User: The target is ribosome-binding factor A from unclassified Candidatus Omnitrophota.

Target sequence: MQGKRIERVATLVKHELGEALTKRLRDPRIGFVTVTEVKLSDDLKYAQVFYSVLGTDEEKQNTAKGLKKARGFLQHELAIALKLRLTPHLTFVLDSSLDQGMKIDRILKSIHEENTVEKQCLIP

Starting nanobody, numbered sequentially along the chain: QVQLVESGGGLVQSGDSLRLSCTASGRTDLIFMTGWYRQAPGKRRELVADILRHDITFYADSVKGRFTISRDNTKDTVYLQMNSLKPEDTAVYYCNAQVLPDMREYWGKGTQVTVSS

Modelled complex:
């Protein structure tokens, strides 16, 4: 199954990039990064690397800059680890799904607090 | 240019254990995934288990908890430890290896596993 094979290679890419980011890359701009998903093209020439960052918007921006600068190093590490003849071009994409959930939760809490205050004010 | 030789098949009784071996030769440095497949008469060949580099493993639901795939890189050998065998595990078991970058597959000749009730 060709789709299953691509999923297996993507799993390896995710593993290798995780190892490189935590053990080999020394860039102070890169915060607490987790690779959450890798999407590979069928020809292995392109990889979308989804990541999350624990931290502020500034830390996320700094991490994005650090990853962009480190792309060549990470592509080199990946080619060595997987013995690829052609190095996949890496595109880094911030995975904001956790932040979206936290933002929605903060909005819901804010609405609840406003409703509580309004009810208290309406009670003479 | 990868050759695969399976061994370890046989006739066993329900509840018994059996260990299959798959030894690779040739350009084994290109292998990114080795797996076991099985095919019962009249059925499609199905994945049993895969092992990737860094010992990342995947299992078919039907064998989880009973089968274990493992690897000895010093011998270029992948094992399938099959515990608590059932008659429905009866099949020809094939070793499969896949290489990068072209994703070419290599297959062994297969080994028969027969589980009597």
């Amino acid at each position: 199954m060709q789709g299953k094979r691509i999923e297996r290679v993507a799993t390896l890419v995710k593993h290798e990039l995780g190892e490189a980011l935590t053990k080999r890359l020394r860039d102070p701009r890169i915060g607490f990064v987790t690779v959450t998903e890798v999407k590979l093209s069928d020809d292995l020439k392109y990889a979308q690397v989804f990541y999350s960052v624990l931290g502020t918007d500034e830390e996320k921006q700094n991490t994005a800059k650090g990853l962009k600068k480190a792309r060549g190093f990470l592509q080199h590490e990946l080619a060595i680890a997987l013995k690829l003849r052609l190095t996949p071009h890496l595109t880094f994409v911030l995975d904001s799904s956790l932040d979206q959930g936290m933002k929605i939760d903060r909005i819901l809490k804010s609405i609840h607090e406003e409703n509580t205050v309004e009810k208290q004010c309406l009670i003479p | 240019q990868v050759q695969l030789v399976e061994s370890g098949g046989g006739l066993v009784q329900s509840g018994d254990s059996l260990r299959l071996s798959c030894t690779a030769s040739g350009r084994t440095d290109l292998i990114f995934m080795t797996g076991w497949y099985r095919q019962a008469p009249g059925k499609r060949r199905e994945l049993v288990a895969d092992i990737l580099r860094h010992d990342i493993t995947f299992y078919a639901d039907s064998v989880k908890g009973r089968f274990t795939i493992s690897r000895d890189n010093t011998k270029d050998t992948v094992y399938l430890q099959m515990n608590s065998l059932k008659p429905e595990d009866t099949a020809v078991y094939y070793c499969n290896a896949q290489v990068l970058p072209d994703m070419r597959e290599y297959w062994g000749k297969g080994t028969q596993v027969t589980v009597s009730s």

Reply: All structures here, and all verdicts on whether a change helps, harms or preserves binding, are computed rather than measured.

User: What does D50G/L52I do to the nanobody?

Reply: The modelled interface deteriorates sharply, leaving no reliable pose. In the parent sequence, CDR2 residue D50 forms a salt bridge with target R8, while L52 rests against target R8, T11 and L12. Glycine removes the charge and isoleucine reshapes the neighbouring contact, but this candidate cannot separate their effects.

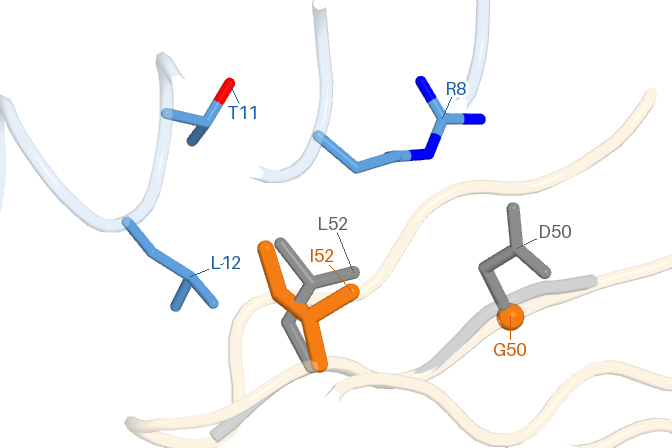
D50G/L52I laid onto the parent's pose near target R8, T11 and L12, with old side chains gray, new ones orange and target residues blue. Here and below, any dashes link polar atoms that lie close in one sampled model; the text follows the consensus of the predictions, so the two can differ.

User: And L52I alone?

Reply: It scores far below the parent sequence, again without a dependable pose, so this substitution is enough to do the harm. Isoleucine is as hydrophobic as leucine but branches closer to the backbone, which suggests that shape matters here.

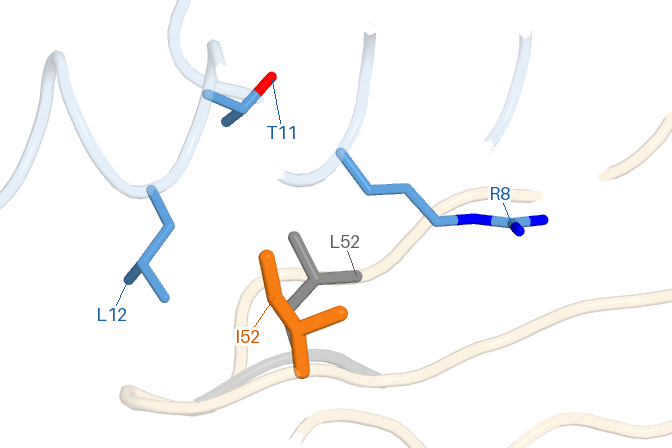
L52I beside target R8, T11 and L12.

User: How does I56T fare, further along CDR2?

Reply: It is less likely to bind, by the model. I56 lies against target T11 and H15, whereas the smaller, more polar threonine only grazes T11. The nanobody's H54 gains contact with target L12, apparently too little to compensate.

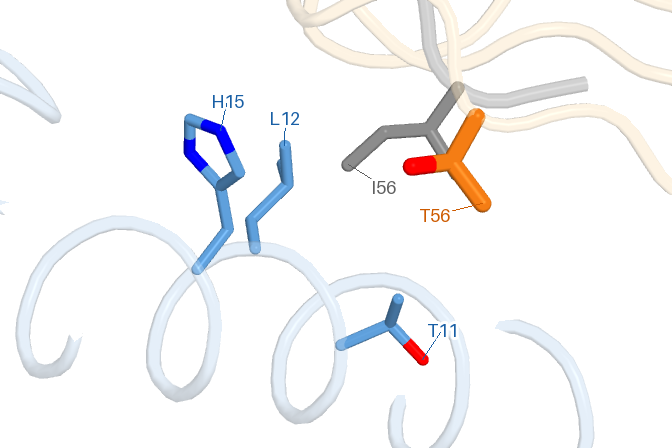
I56T with target T11, L12 and H15.

User: What about R53H/M103L, in CDR2 and CDR3?

Reply: The pair is predicted to be tolerated, scoring about level with the parent sequence, which stays in place. R53 hydrogen-bonds to the backbone of target A81, while histidine just brushes target L12. M103 touches target R5, I6, V9 and L44, with a backbone hydrogen bond to R5; leucine meets R5 and L84 instead. Other contacts come and go, including a new backbone hydrogen bond from nanobody P101 to target R85, so gains may offset losses.

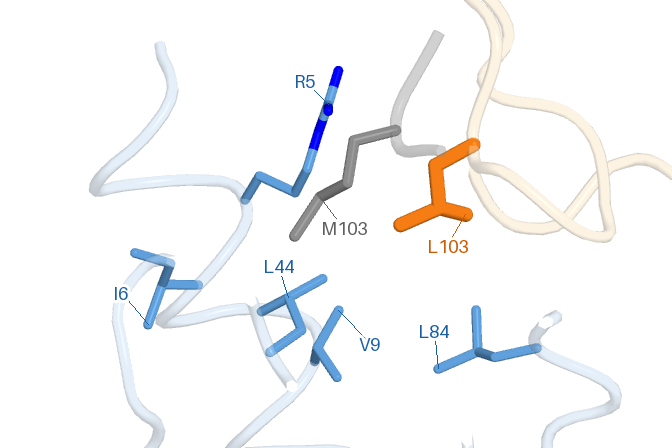
M103L among target R5, I6, V9, L44 and L84.

User: What happens with L52D/E105D?

Reply: This is predicted to be severely damaging, and no convincing complex emerges. Aspartate puts a short, charged side chain where leucine meets target R8, T11 and L12. E105, in CDR3, has only a glancing contact with target R5, so position 52 is the likelier cause, though neither substitution is isolated.

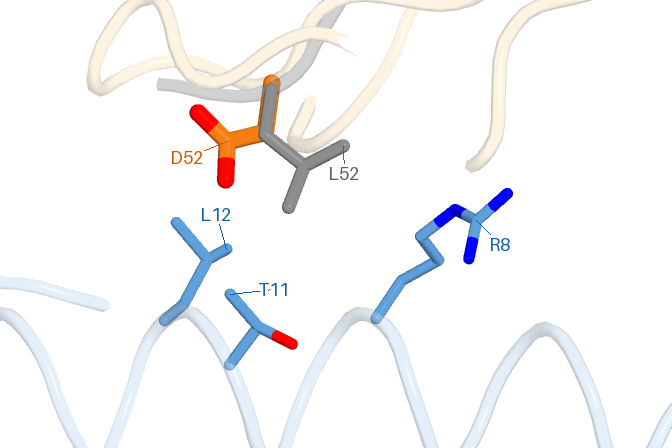
L52D laid onto the parent's pose near target R8, T11 and L12.

User: And I56L/M103Y?

Reply: The candidate scores far below the parent sequence and cannot be placed reliably. Leucine changes the branching beside target T11 and H15, and tyrosine brings a rigid ring where flexible methionine fits among target R5, I6, V9 and L44. Either could be responsible.

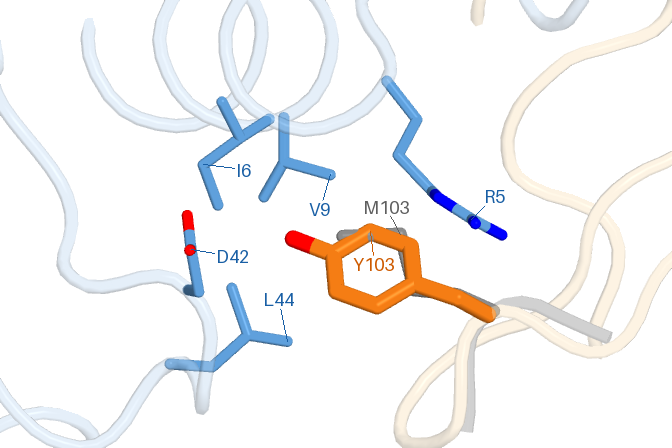
M103Y with target R5, I6, V9, D42 and L44.

User: In CDR1, what does F32E do?

Reply: Binding becomes much less likely, by the model, which finds no trustworthy pose. F32 covers target V9 and L12, both hydrophobic, and burying a carboxylate against them is probably costly.

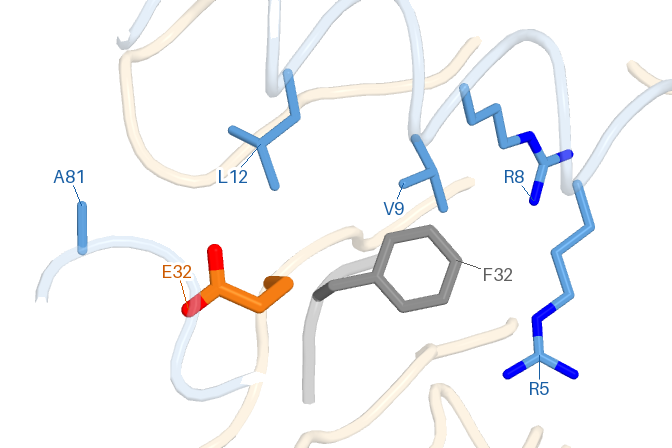
F32E near target R5, R8, V9, L12 and A81.

User: How does L52E compare with the parent sequence?

Reply: It scores far below it, with the binding mode unresolved. Glutamate could in principle pair with target R8, but leucine's nonpolar fit against that residue, T11 and L12 seems to matter more.

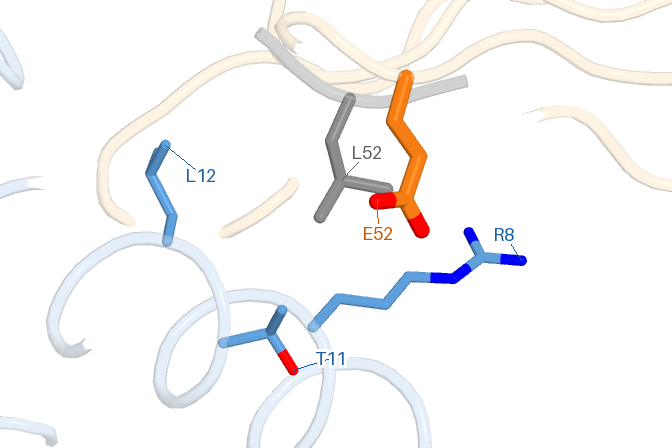
L52E beside target R8, T11 and L12.

User: What about F32Q?

Reply: The modelled interface deteriorates badly, and the pose is uncertain. Glutamine is neutral, so charge alone cannot explain the F32E result. Target V9 and L12 appear to need a broad hydrophobic surface over them.

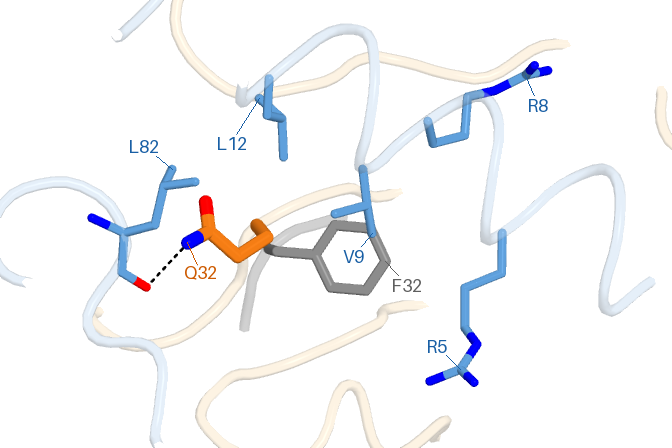
F32Q near target R5, R8, V9, L12 and L82.

User: And M33Q, next door in CDR1?

Reply: That is predicted to be very damaging, with no credible pose. M33 lies against target R8. Glutamine is similar in size but polar, so this spot may depend on nonpolar contact with the arginine.

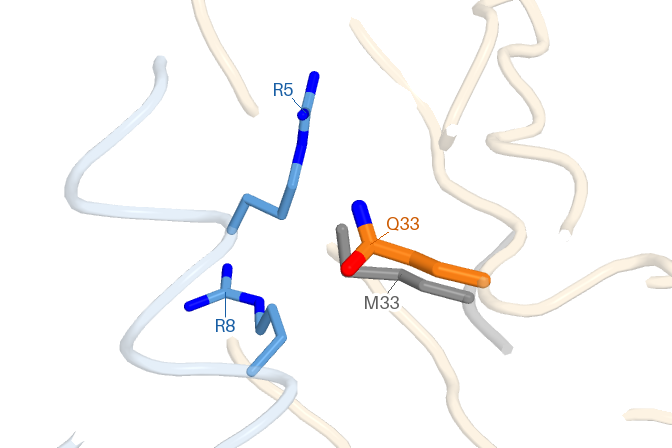
M33Q with target R5 and R8.

User: What does F58W do, on the CDR2 side?

Reply: It scores far below the parent sequence and yields no dependable complex. F58 also flanks target R8. Tryptophan stays aromatic, but its larger ring system may not fit where nanobody M33, D50 and L52 already surround that arginine.

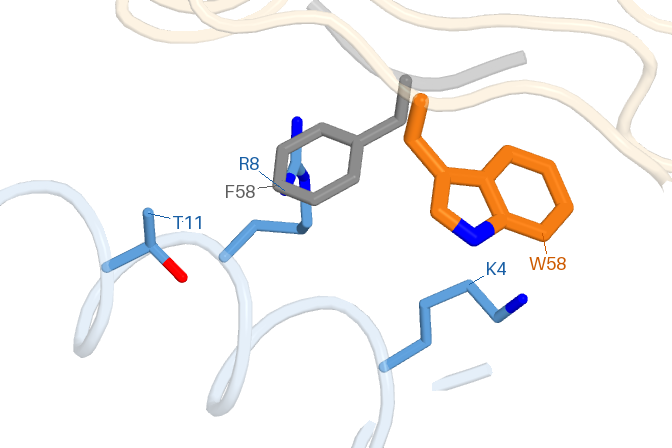
F58W near target K4, R8 and T11.

User: How about L52M?

Reply: By the model it is much less likely to bind, and its placement is unreliable. Methionine is hydrophobic but longer and unbranched. Taken with the isoleucine and glutamate results, this suggests that the surface formed by target R8, T11 and L12 suits leucine's particular shape.

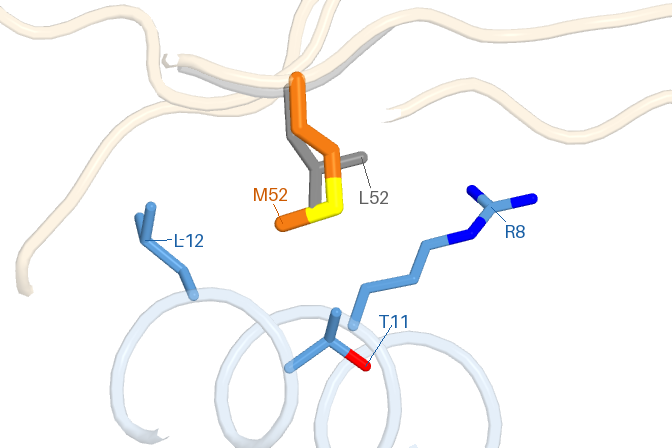
L52M beside target R8, T11 and L12.

User: In CDR3, what does Q98E do?

Reply: The modelled interface improves, and this candidate becomes the parent sequence. Q98 touches and hydrogen-bonds to target R5; glutamate has nearly the same shape and forms a salt bridge there. Nanobody E105 also gains a salt bridge to R5. The added negative charge plausibly helps because it meets a partner already within reach.

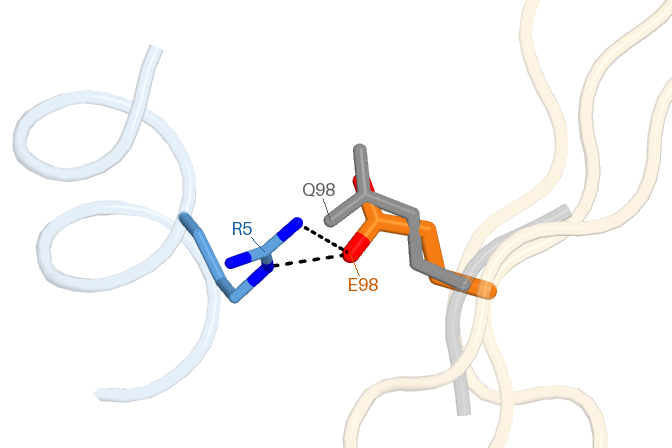
Q98E with target R5.

User: With E98 in place, what about F32Y?

Reply: It is predicted to be tolerated, with little difference either way, and the parent sequence keeps F32. Tyrosine covers target V9 and L12 as phenylalanine does. A polar hydroxyl thus seems acceptable provided the ring remains.

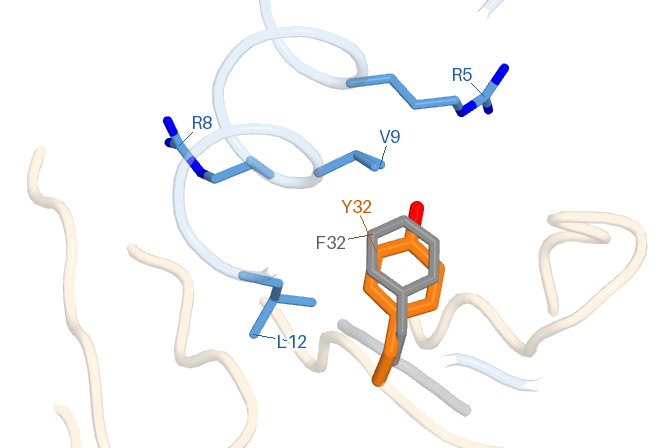
F32Y near target R5, R8, V9 and L12.

User: And F32L/I56V?

Reply: This scores below the parent sequence. L32 keeps target L12 but loses V9, while V56 loses target H15 and hardly reaches T11. Nanobody L52 also lets go of T11, and E105 loses its salt bridge to target R5, although D102 gains one to target R85. Both smaller side chains cover less of the target helix, and either may contribute to the drop.

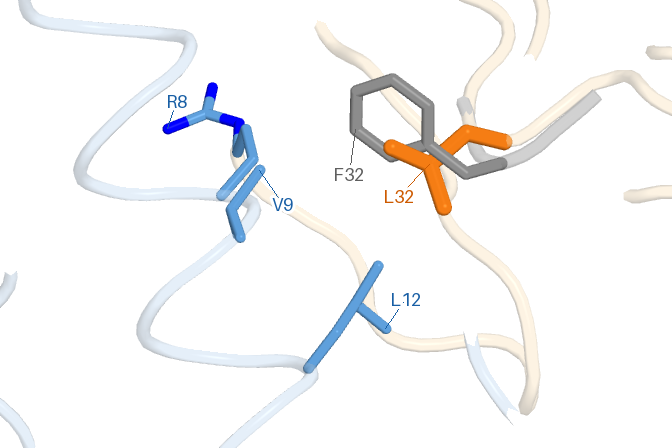
F32L near target R8, V9 and L12.

User: What does R53L/P101A do?

Reply: It is predicted to be advantageous, and both substitutions join E98 in the parent sequence. Position 53 trades its hydrogen bond to the backbone of target A81 for hydrophobic contact with target L12. In CDR3, P101 sits against target L84, whereas alanine only skims target K83 and R85. Nanobody L100 now reaches target V9, while E105 loses its salt bridge to target R5. Better cover of V9 and L12 may explain the gain, but neither substitution can be credited alone.

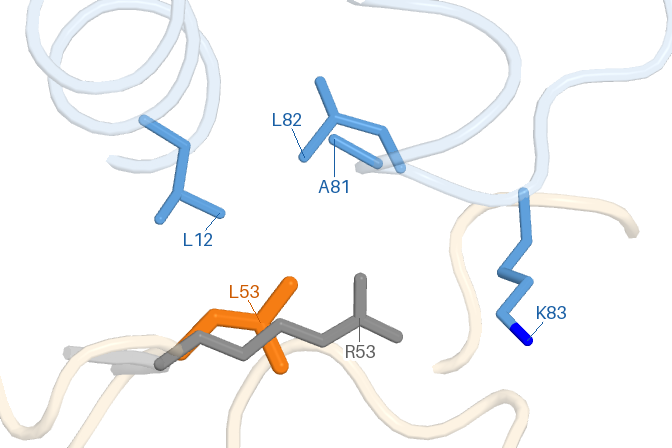
R53L with target L12, A81, L82 and K83.

User: What happens with D50G/E105N?

Reply: The modelled interface deteriorates steeply, no clear pose remains, and the parent sequence is unchanged. D50 lies against target R8 and forms a salt bridge with it, while E105 only grazes target M1 and R5. Losing D50 is the more plausible cause, although D50G never appears on its own.

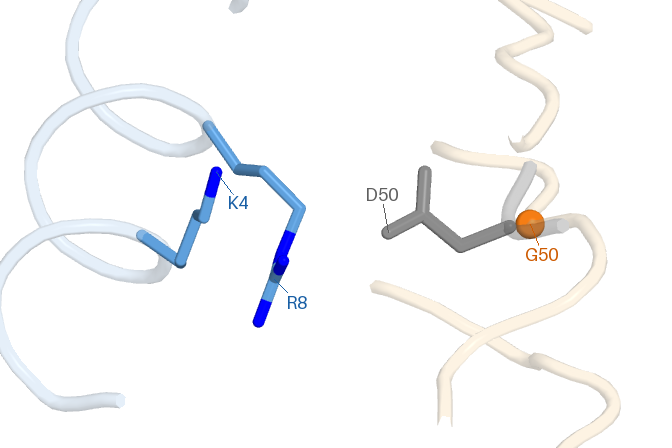
D50G near target K4 and R8.

User: Which design is best overall, and what does this target want from a binder?

Reply: The best carries R53L/Q98E/P101A. It scores far above the starting nanobody, though its predicted interface is only moderately confident.

Final sequence: QVQLVESGGGLVQSGDSLRLSCTASGRTDLIFMTGWYRQAPGKRRELVADILLHDITFYADSVKGRFTISRDNTKDTVYLQMNSLKPEDTAVYYCNAEVLADMREYWGKGTQVTVSS

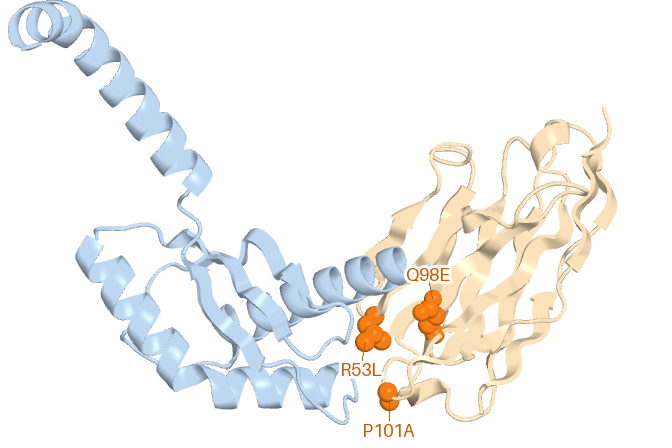
The final complex, with the target pale blue, the nanobody pale orange and the side chains that differ from the start as orange spheres.

The predictions favor a close fit along the target helix that runs through R5, R8, V9, T11, L12, H15 and E16. Its arginines suit acidic partners, with nanobody E98 facing R5 and D50 facing R8. Around target R8, the preference is for the nonpolar M33, L52 and F58, with leucine the only residue tried that works at 52.

Over target V9 and L12, the predictions favor an aromatic ring at nanobody position 32, either phenylalanine or tyrosine, with L53 and L100 adding hydrophobic contact in the best design. Isoleucine is preferred at 56 to span target T11 and H15, while nanobody H54, never varied, hydrogen-bonds to target E16. Positions 53, 101 and 103 allow some change.

The substitutions to avoid, by these predictions, are glutamate or glutamine at 32, glutamine at 33, even conservative swaps at 52, smaller side chains at 56, tryptophan at 58, and probably any loss of the acid at 50.